Student: One residue stands out on this target, a GFA family protein from Sneathiella: a glutamate on a strand, with greasy and aromatic neighbours. The binder is a nanobody. The target sequence, possibly one domain of the protein, is: MSLSGSCHCGTVKFHLEALPNWLTACNCSICRRLGALWIHSEYQQITLECQPSDTLGYSFGPRNRAFHSCILCGCTTHWEGLTEETETRIAVNGLLLPSAVIEPLKIRRFDGAETCQYLDEA
The nanobody I start from is: DVQLVESGGGLVQPGGSLRLSCAASGDTSGIHRMGWYRQAPGKQRELVATIDYNGIIYYADSVKGRFTISRDNAKNTVYLQMNSLRPEDTAVYYCNARAWRTRDTKPRYWGQGTLVTVSS
Which glutamate is it, and what meets it?

Tutor: It is the target's Glu80, counting straight along the chain, as we do for the nanobody too. In the starting design, the binder's Arg33 forms a salt bridge with it, Arg98 forms another, and His32 hydrogen-bonds to it. Bear in mind that the poses and the outcomes we discuss are all computed by a model, and real binding may differ. Each candidate is compared with the current lead, which at first is the starting design.

Student: The first candidate carries two replacements, Tyr53→Phe and Ile57→Ala, both in CDR2. Does the pair reduce binding to the target?

Tutor: Yes, it is predicted to reduce it, so the current lead stays. Tyr53 lies against the target's Pro52 and Ser53, and Phe53 does the same. Ile57 only grazes the target's Arg63, as does Ala57. Arg101 even gains a hydrogen bond to Thr47. The listed contacts therefore don't explain the loss, and with two replacements made together, neither can be singled out.

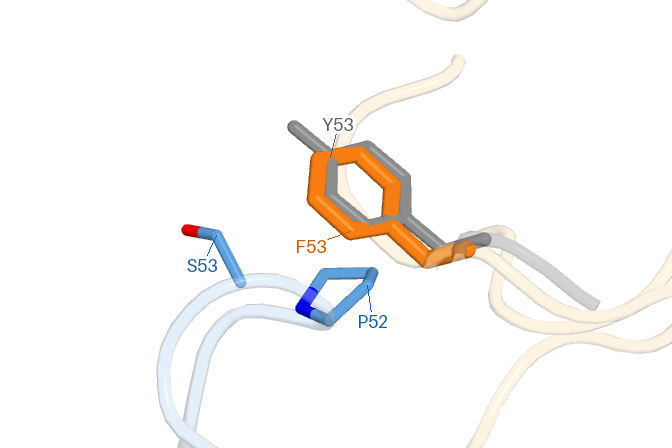
Close-up of Tyr53→Phe near the target's Pro52 and Ser53, with the old side chain in gray, the new one in orange and the target residues in blue. Only one of the repeated predictions is pictured each time, with dashes for its possible hydrogen bonds; the description keeps to bonds found in a majority of the models.

Student: Next, Arg33→Asn in CDR1 together with Arg101→Gln in CDR3. Is this pair deleterious to binding of the target?

Tutor: Yes, strongly deleterious by the prediction, and the current lead is kept. Before the change, Arg33 holds Glu80 through a salt bridge and rests on Leu82, while Arg101 pairs backbone to backbone with Leu48. Afterwards the model can't place the binder with any confidence, so there are no new contacts to read. Asparagine and glutamine are both uncharged, so a likely reason is lost positive charge, though this candidate can't say at which position it matters.

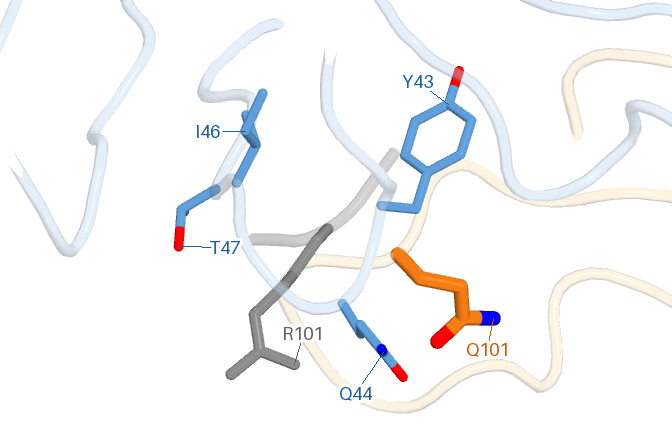
Close-up of Arg101→Gln with the target's Tyr43, Gln44, Ile46 and Thr47.

Student: My supervisor wants this one checked: is the Tyr53→Thr version, a single CDR2 replacement, a better binder than the current lead?

Tutor: No, it is predicted to be a poorer binder, and the lead is unchanged. Tyr53 covers both Pro52 and Ser53 of the target; Thr53 keeps only Pro52. Size is the probable reason, since threonine is much smaller than tyrosine and has no ring to spread over that surface.

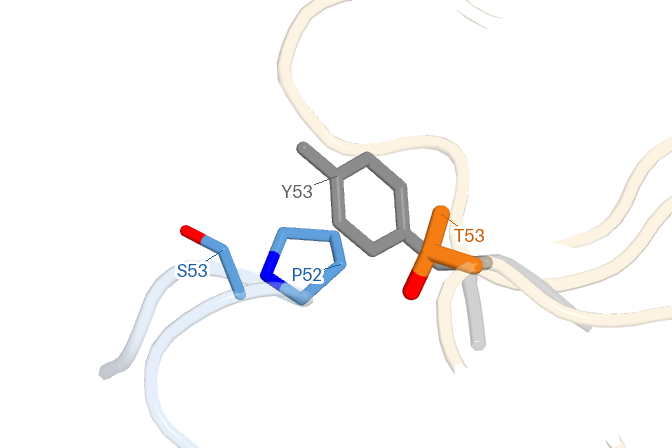
Close-up of Tyr53→Thr beside the target's Pro52 and Ser53.

Student: Any binding penalty from Arg33→Ile, made alone in CDR1?

Tutor: Yes, a large one is predicted, and the lead stays put. Arg33's salt bridge with Glu80 and its contact with Leu82 are what is at stake, and with isoleucine the model no longer settles on a trustworthy pose. Isoleucine could still touch a leucine, but it has no charge to offer a glutamate, which probably accounts for the failure. It also shows that changing position 33 alone is enough for a large predicted loss.

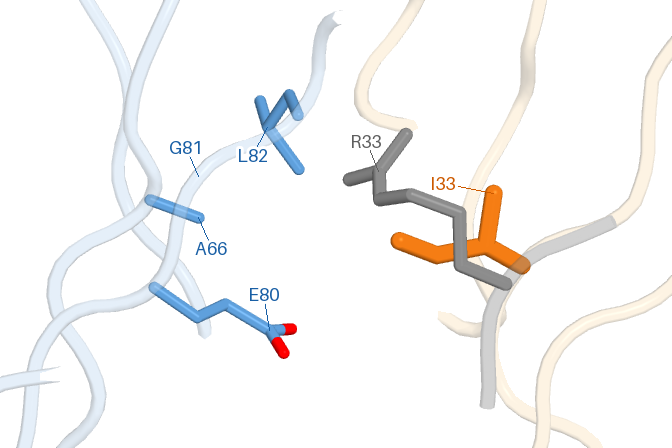
Close-up of Arg33→Ile with the target's Ala66, Glu80, Gly81 and Leu82.

Student: Now a double replacement in CDR1: Ser29→Leu and Gly30→Leu. Does it reduce binding to the target?

Tutor: No, binding is expected to hold at about the same level, so the lead isn't replaced. Ser29 just grazes the target's Gln51 and Pro52, and Gly30 just grazes Pro52; the two leucines do no more. Elsewhere, Trp100 picks up contact with Glu80 and gives up Cys50. The likely reading is that this stretch lies at the margin of the interface, where extra greasy bulk finds little to cover.

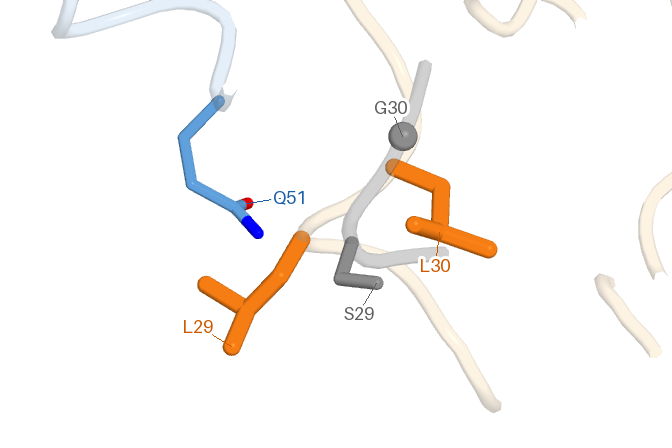
Close-up of Ser29→Leu and Gly30→Leu near the target's Gln51.

Student: Is Ser29→Met, on its own in CDR1, deleterious to binding of the target?

Tutor: No, it is predicted to be neutral, and the lead carries on as before. The longer methionine does lie against Gln51, where serine had only a glancing contact with Gln51 and Pro52. That small gain doesn't show up in the outcome, perhaps because a greasy side chain wins little from a polar glutamine.

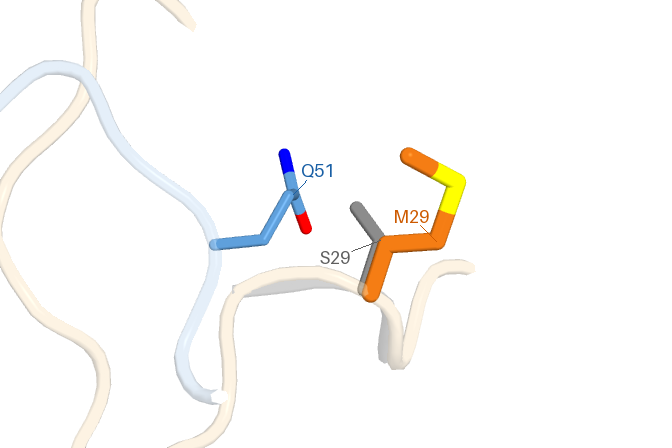
Close-up of Ser29→Met with the target's Gln51.

Student: Another for my supervisor: is the Ile56→Glu version, changed in CDR2, a better binder than the current lead?

Tutor: No, it is predicted to be a far poorer one, and the lead remains. Ile56 nestles against the target's Gly57 and Tyr58. With glutamate there, the model finds no pose it can stand behind. The probable cause is polarity: a charged side chain is a poor substitute for a greasy one against a surface that offers it no obvious partner.

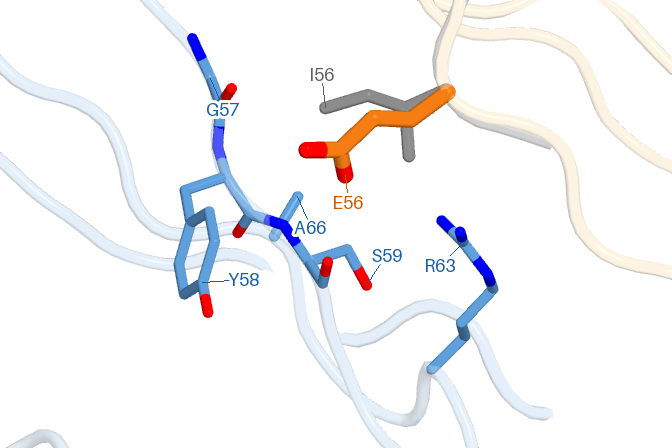
Close-up of Ile56→Glu, laid onto the earlier design's pose, with the target's Gly57, Tyr58, Ser59, Arg63 and Ala66.

Student: Any binding penalty from Ala99→Gly, in CDR3?

Tutor: Yes, a penalty is predicted, and the lead holds its place. Neither Ala99 nor Gly99 has a steady contact with the target. Around it, Trp100 gains contact with Glu80 and Arg103 with Thr47, so the contacts don't explain the loss. Glycine is more flexible than alanine, and a looser loop is one possible reason, but no more than that.

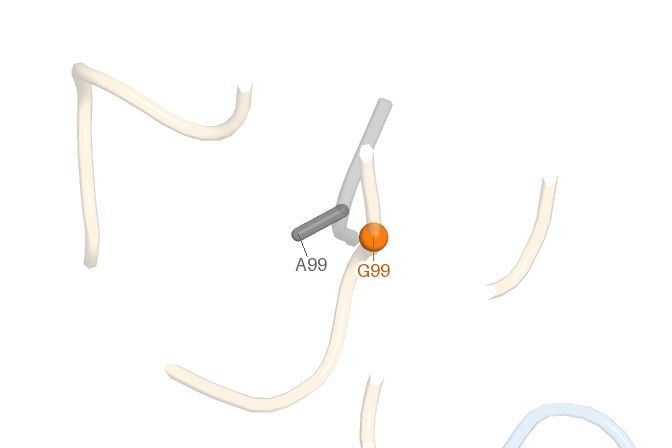
Close-up of Ala99→Gly, with no target residue close enough to be drawn.

Student: Does Tyr58→Arg, in CDR2, reduce binding to the target?

Tutor: Yes, the prediction is that it reduces it, so the lead is kept. This is a useful warning about counting contacts. Tyr58 rests on the target's Arg63 and Thr83. Arg58 touches both, adds Leu82, and hydrogen-bonds to Asn64 and to the backbone of Pro62 and Arg63. Arg33 and Trp100 gain hydrogen bonds too, to the Gly81 backbone and to Glu80, while Tyr37 loses its hydrogen bond to Glu87. A plausible reason for the net loss is like charge, since the new arginine sits right by the target's Arg63.

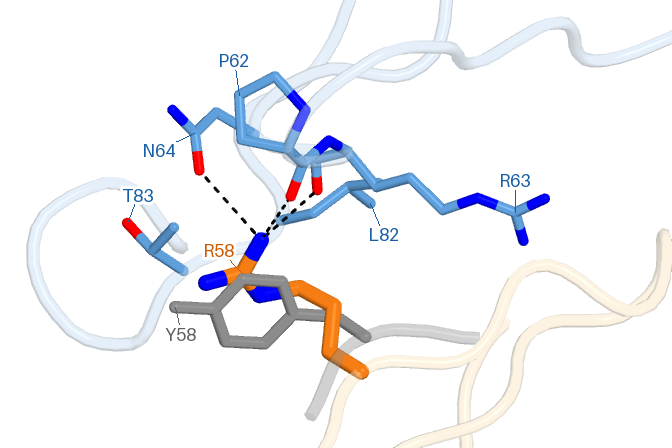
Close-up of Tyr58→Arg with the target's Pro62, Arg63, Asn64, Leu82 and Thr83.

Student: Back in CDR1, is Ser29→Asp deleterious to binding of the target?

Tutor: No, it comes out neutral in the prediction, and the lead doesn't change. Asp29 grazes Gln51 and Pro52 just as Ser29 does. Greasy or acidic, the side chain here seems to matter little, presumably because it is hardly engaged.

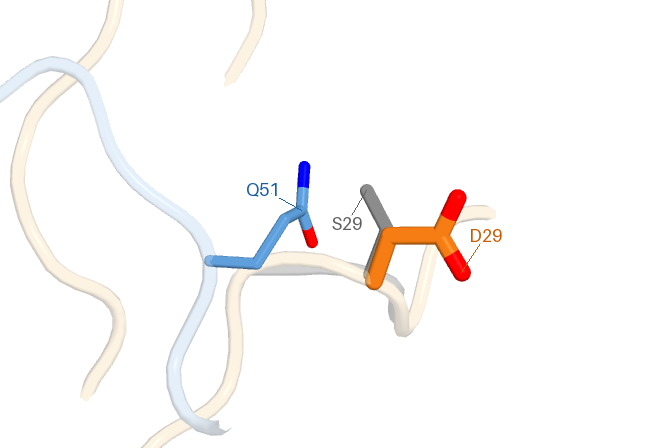
Close-up of Ser29→Asp near the target's Gln51.

Student: My supervisor asks about a pair: is the version with Tyr53→Phe in CDR2 and Trp100→Val in CDR3 a better binder than the current lead?

Tutor: No, a poorer one is predicted, and the lead stands. Phe53 keeps Tyr53's contacts with Pro52 and Ser53. Trp100 is the broad anchor of CDR3, lying against Tyr43, Leu48, Cys50, Gln51, Pro52, Thr55, His68 and His78; Val100 keeps only Cys50 and Pro52. Arg101 gains a hydrogen bond to the backbone of Tyr43. The lost bulk at position 100 is the likelier cause, but the pair was never separated.

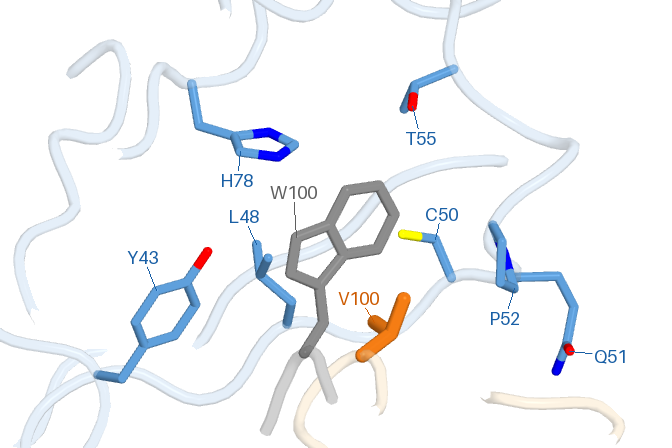
Close-up of Trp100→Val with the target's Tyr43, Leu48, Cys50, Gln51, Pro52, Thr55 and His78.

Student: Any binding penalty from Arg33→Ser, in CDR1?

Tutor: Yes, a large predicted penalty, and the lead is retained. The salt bridge with Glu80 and the contact with Leu82 are again what the replacement puts at risk, and again the model offers no dependable pose. Serine is polar but short and uncharged. Together with isoleucine's failure, this suggests that Glu80 needs a positive charge opposite it, not merely polarity or grease.

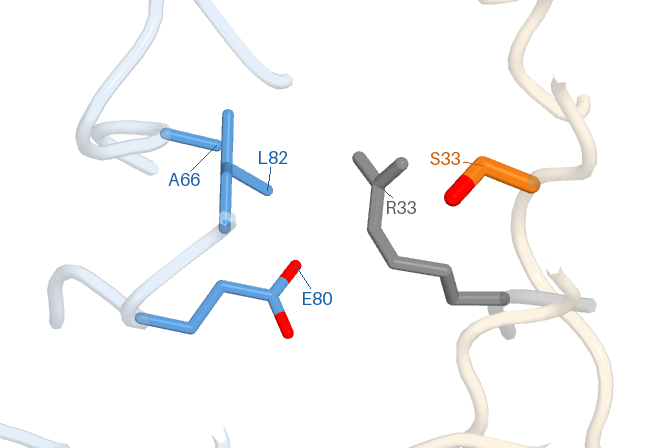
Close-up of Arg33→Ser with the target's Ala66, Glu80 and Leu82.

Student: Does Ile57→Trp, in CDR2, reduce binding to the target?

Tutor: No, it is predicted to increase it, and this version becomes the current lead. Ile57 only grazes the target's Arg63. Trp57 lies firmly against it, and the binder's backbone at this position also hydrogen-bonds to Arg63. The likely reason is that a large, flat aromatic ring gives the arginine much more to rest on.

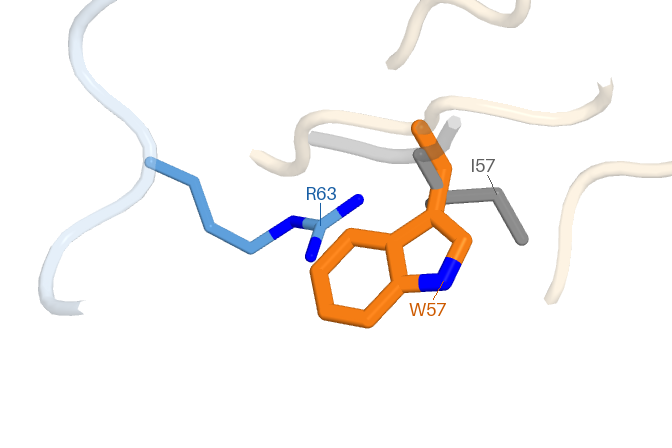
Close-up of Ile57→Trp with the target's Arg63.

Student: With Trp57 in place, is Trp100→Tyr, in CDR3, deleterious to binding of the target?

Tutor: No, it is advantageous by the prediction, and the lead now carries both Trp57 and Tyr100. In the previous lead, Trp100 lies against Leu48, Cys50, His68 and His78. Tyr100 gives up His68, gains Tyr43, keeps the other three and adds a hydrogen bond to His78. Tyrosine probably suits the spot because it stays aromatic while bringing a hydroxyl to a polar histidine.

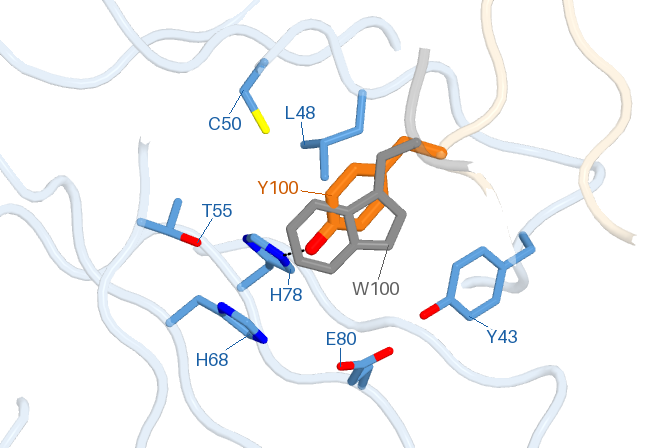
Close-up of Trp100→Tyr with the target's Tyr43, Leu48, Cys50, Thr55, His68, His78 and Glu80.

Student: One more check for my supervisor: is the version with Gly30→Arg in CDR1 and Asp52→Leu in CDR2 a better binder than the current lead?

Tutor: Yes, it is predicted to be the better binder, and both replacements are carried forward. Asp52 sits close to Glu80, negative beside negative; Leu52 instead lies against Glu80 and Leu82. Arg30 does little more than graze Leu48, Gln51 and Pro52. Arg33 adds a hydrogen bond to the Gly81 backbone, and Ile56 reaches Tyr58 and Ser59. There are costs: Arg98 loses its hydrogen bond to the Gly81 backbone and its contact with Glu87, and Tyr100 loses Tyr43. Relief of the charge clash is the likeliest reason, though the two replacements were not tested apart.

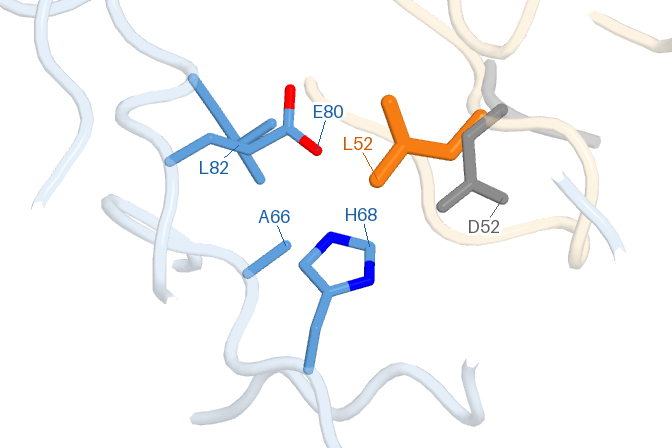
Close-up of Asp52→Leu with the target's Ala66, His68, Glu80 and Leu82.

Student: Which design is the best overall, then?

Tutor: The one we have just reached, with Arg30, Leu52, Trp57 and Tyr100. It is predicted to bind far better than the starting design, in a pose the model is confident about. Its sequence is: DVQLVESGGGLVQPGGSLRLSCAASGDTSRIHRMGWYRQAPGKQRELVATILYNGIWYYADSVKGRFTISRDNAKNTVYLQMNSLRPEDTAVYYCNARAYRTRDTKPRYWGQGTLVTVSS

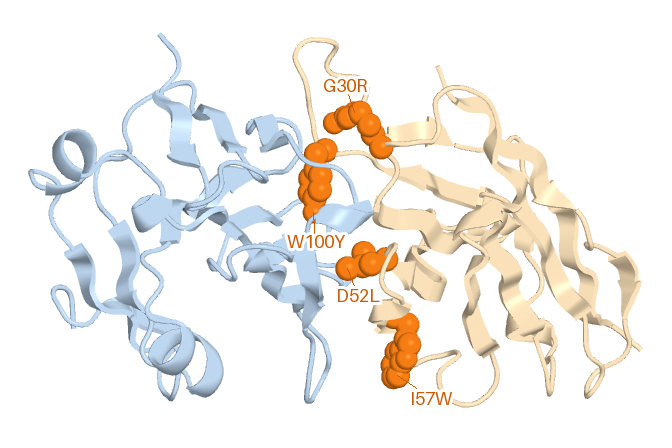
The whole final complex, with the target in pale blue, the binder in pale orange and the side chains that differ from the start as orange spheres.

Student: What does this target want from a binder?

Tutor: The predictions favor, above all, an arginine at position 33 to face Glu80: isoleucine and serine each fail there, and asparagine fails in a pair. Next to it, position 52 seems better greasy than acidic, with the doubt that Leu52 arrived together with Arg30. Position 100 wants a large aromatic, tyrosine over tryptophan, to fill the pocket around Leu48, Cys50 and His78; valine did poorly, though only alongside Phe53.

Along CDR2, keep Ile56 greasy and avoid an acid there. Put a broad aromatic at 57 to cover Arg63, and keep tyrosine at 58, where a second arginine costs more than its extra contacts return. Tyrosine also looks best at 53: threonine is too small, while phenylalanine was tried only in losing pairs. Alanine is preferred to glycine at 99, for reasons the contacts don't show. Arg98 and Arg108 both form salt bridges with Glu87 in the final design, so they look worth keeping, though neither was tested. Position 29 tolerates almost anything tried, so effort is better spent elsewhere.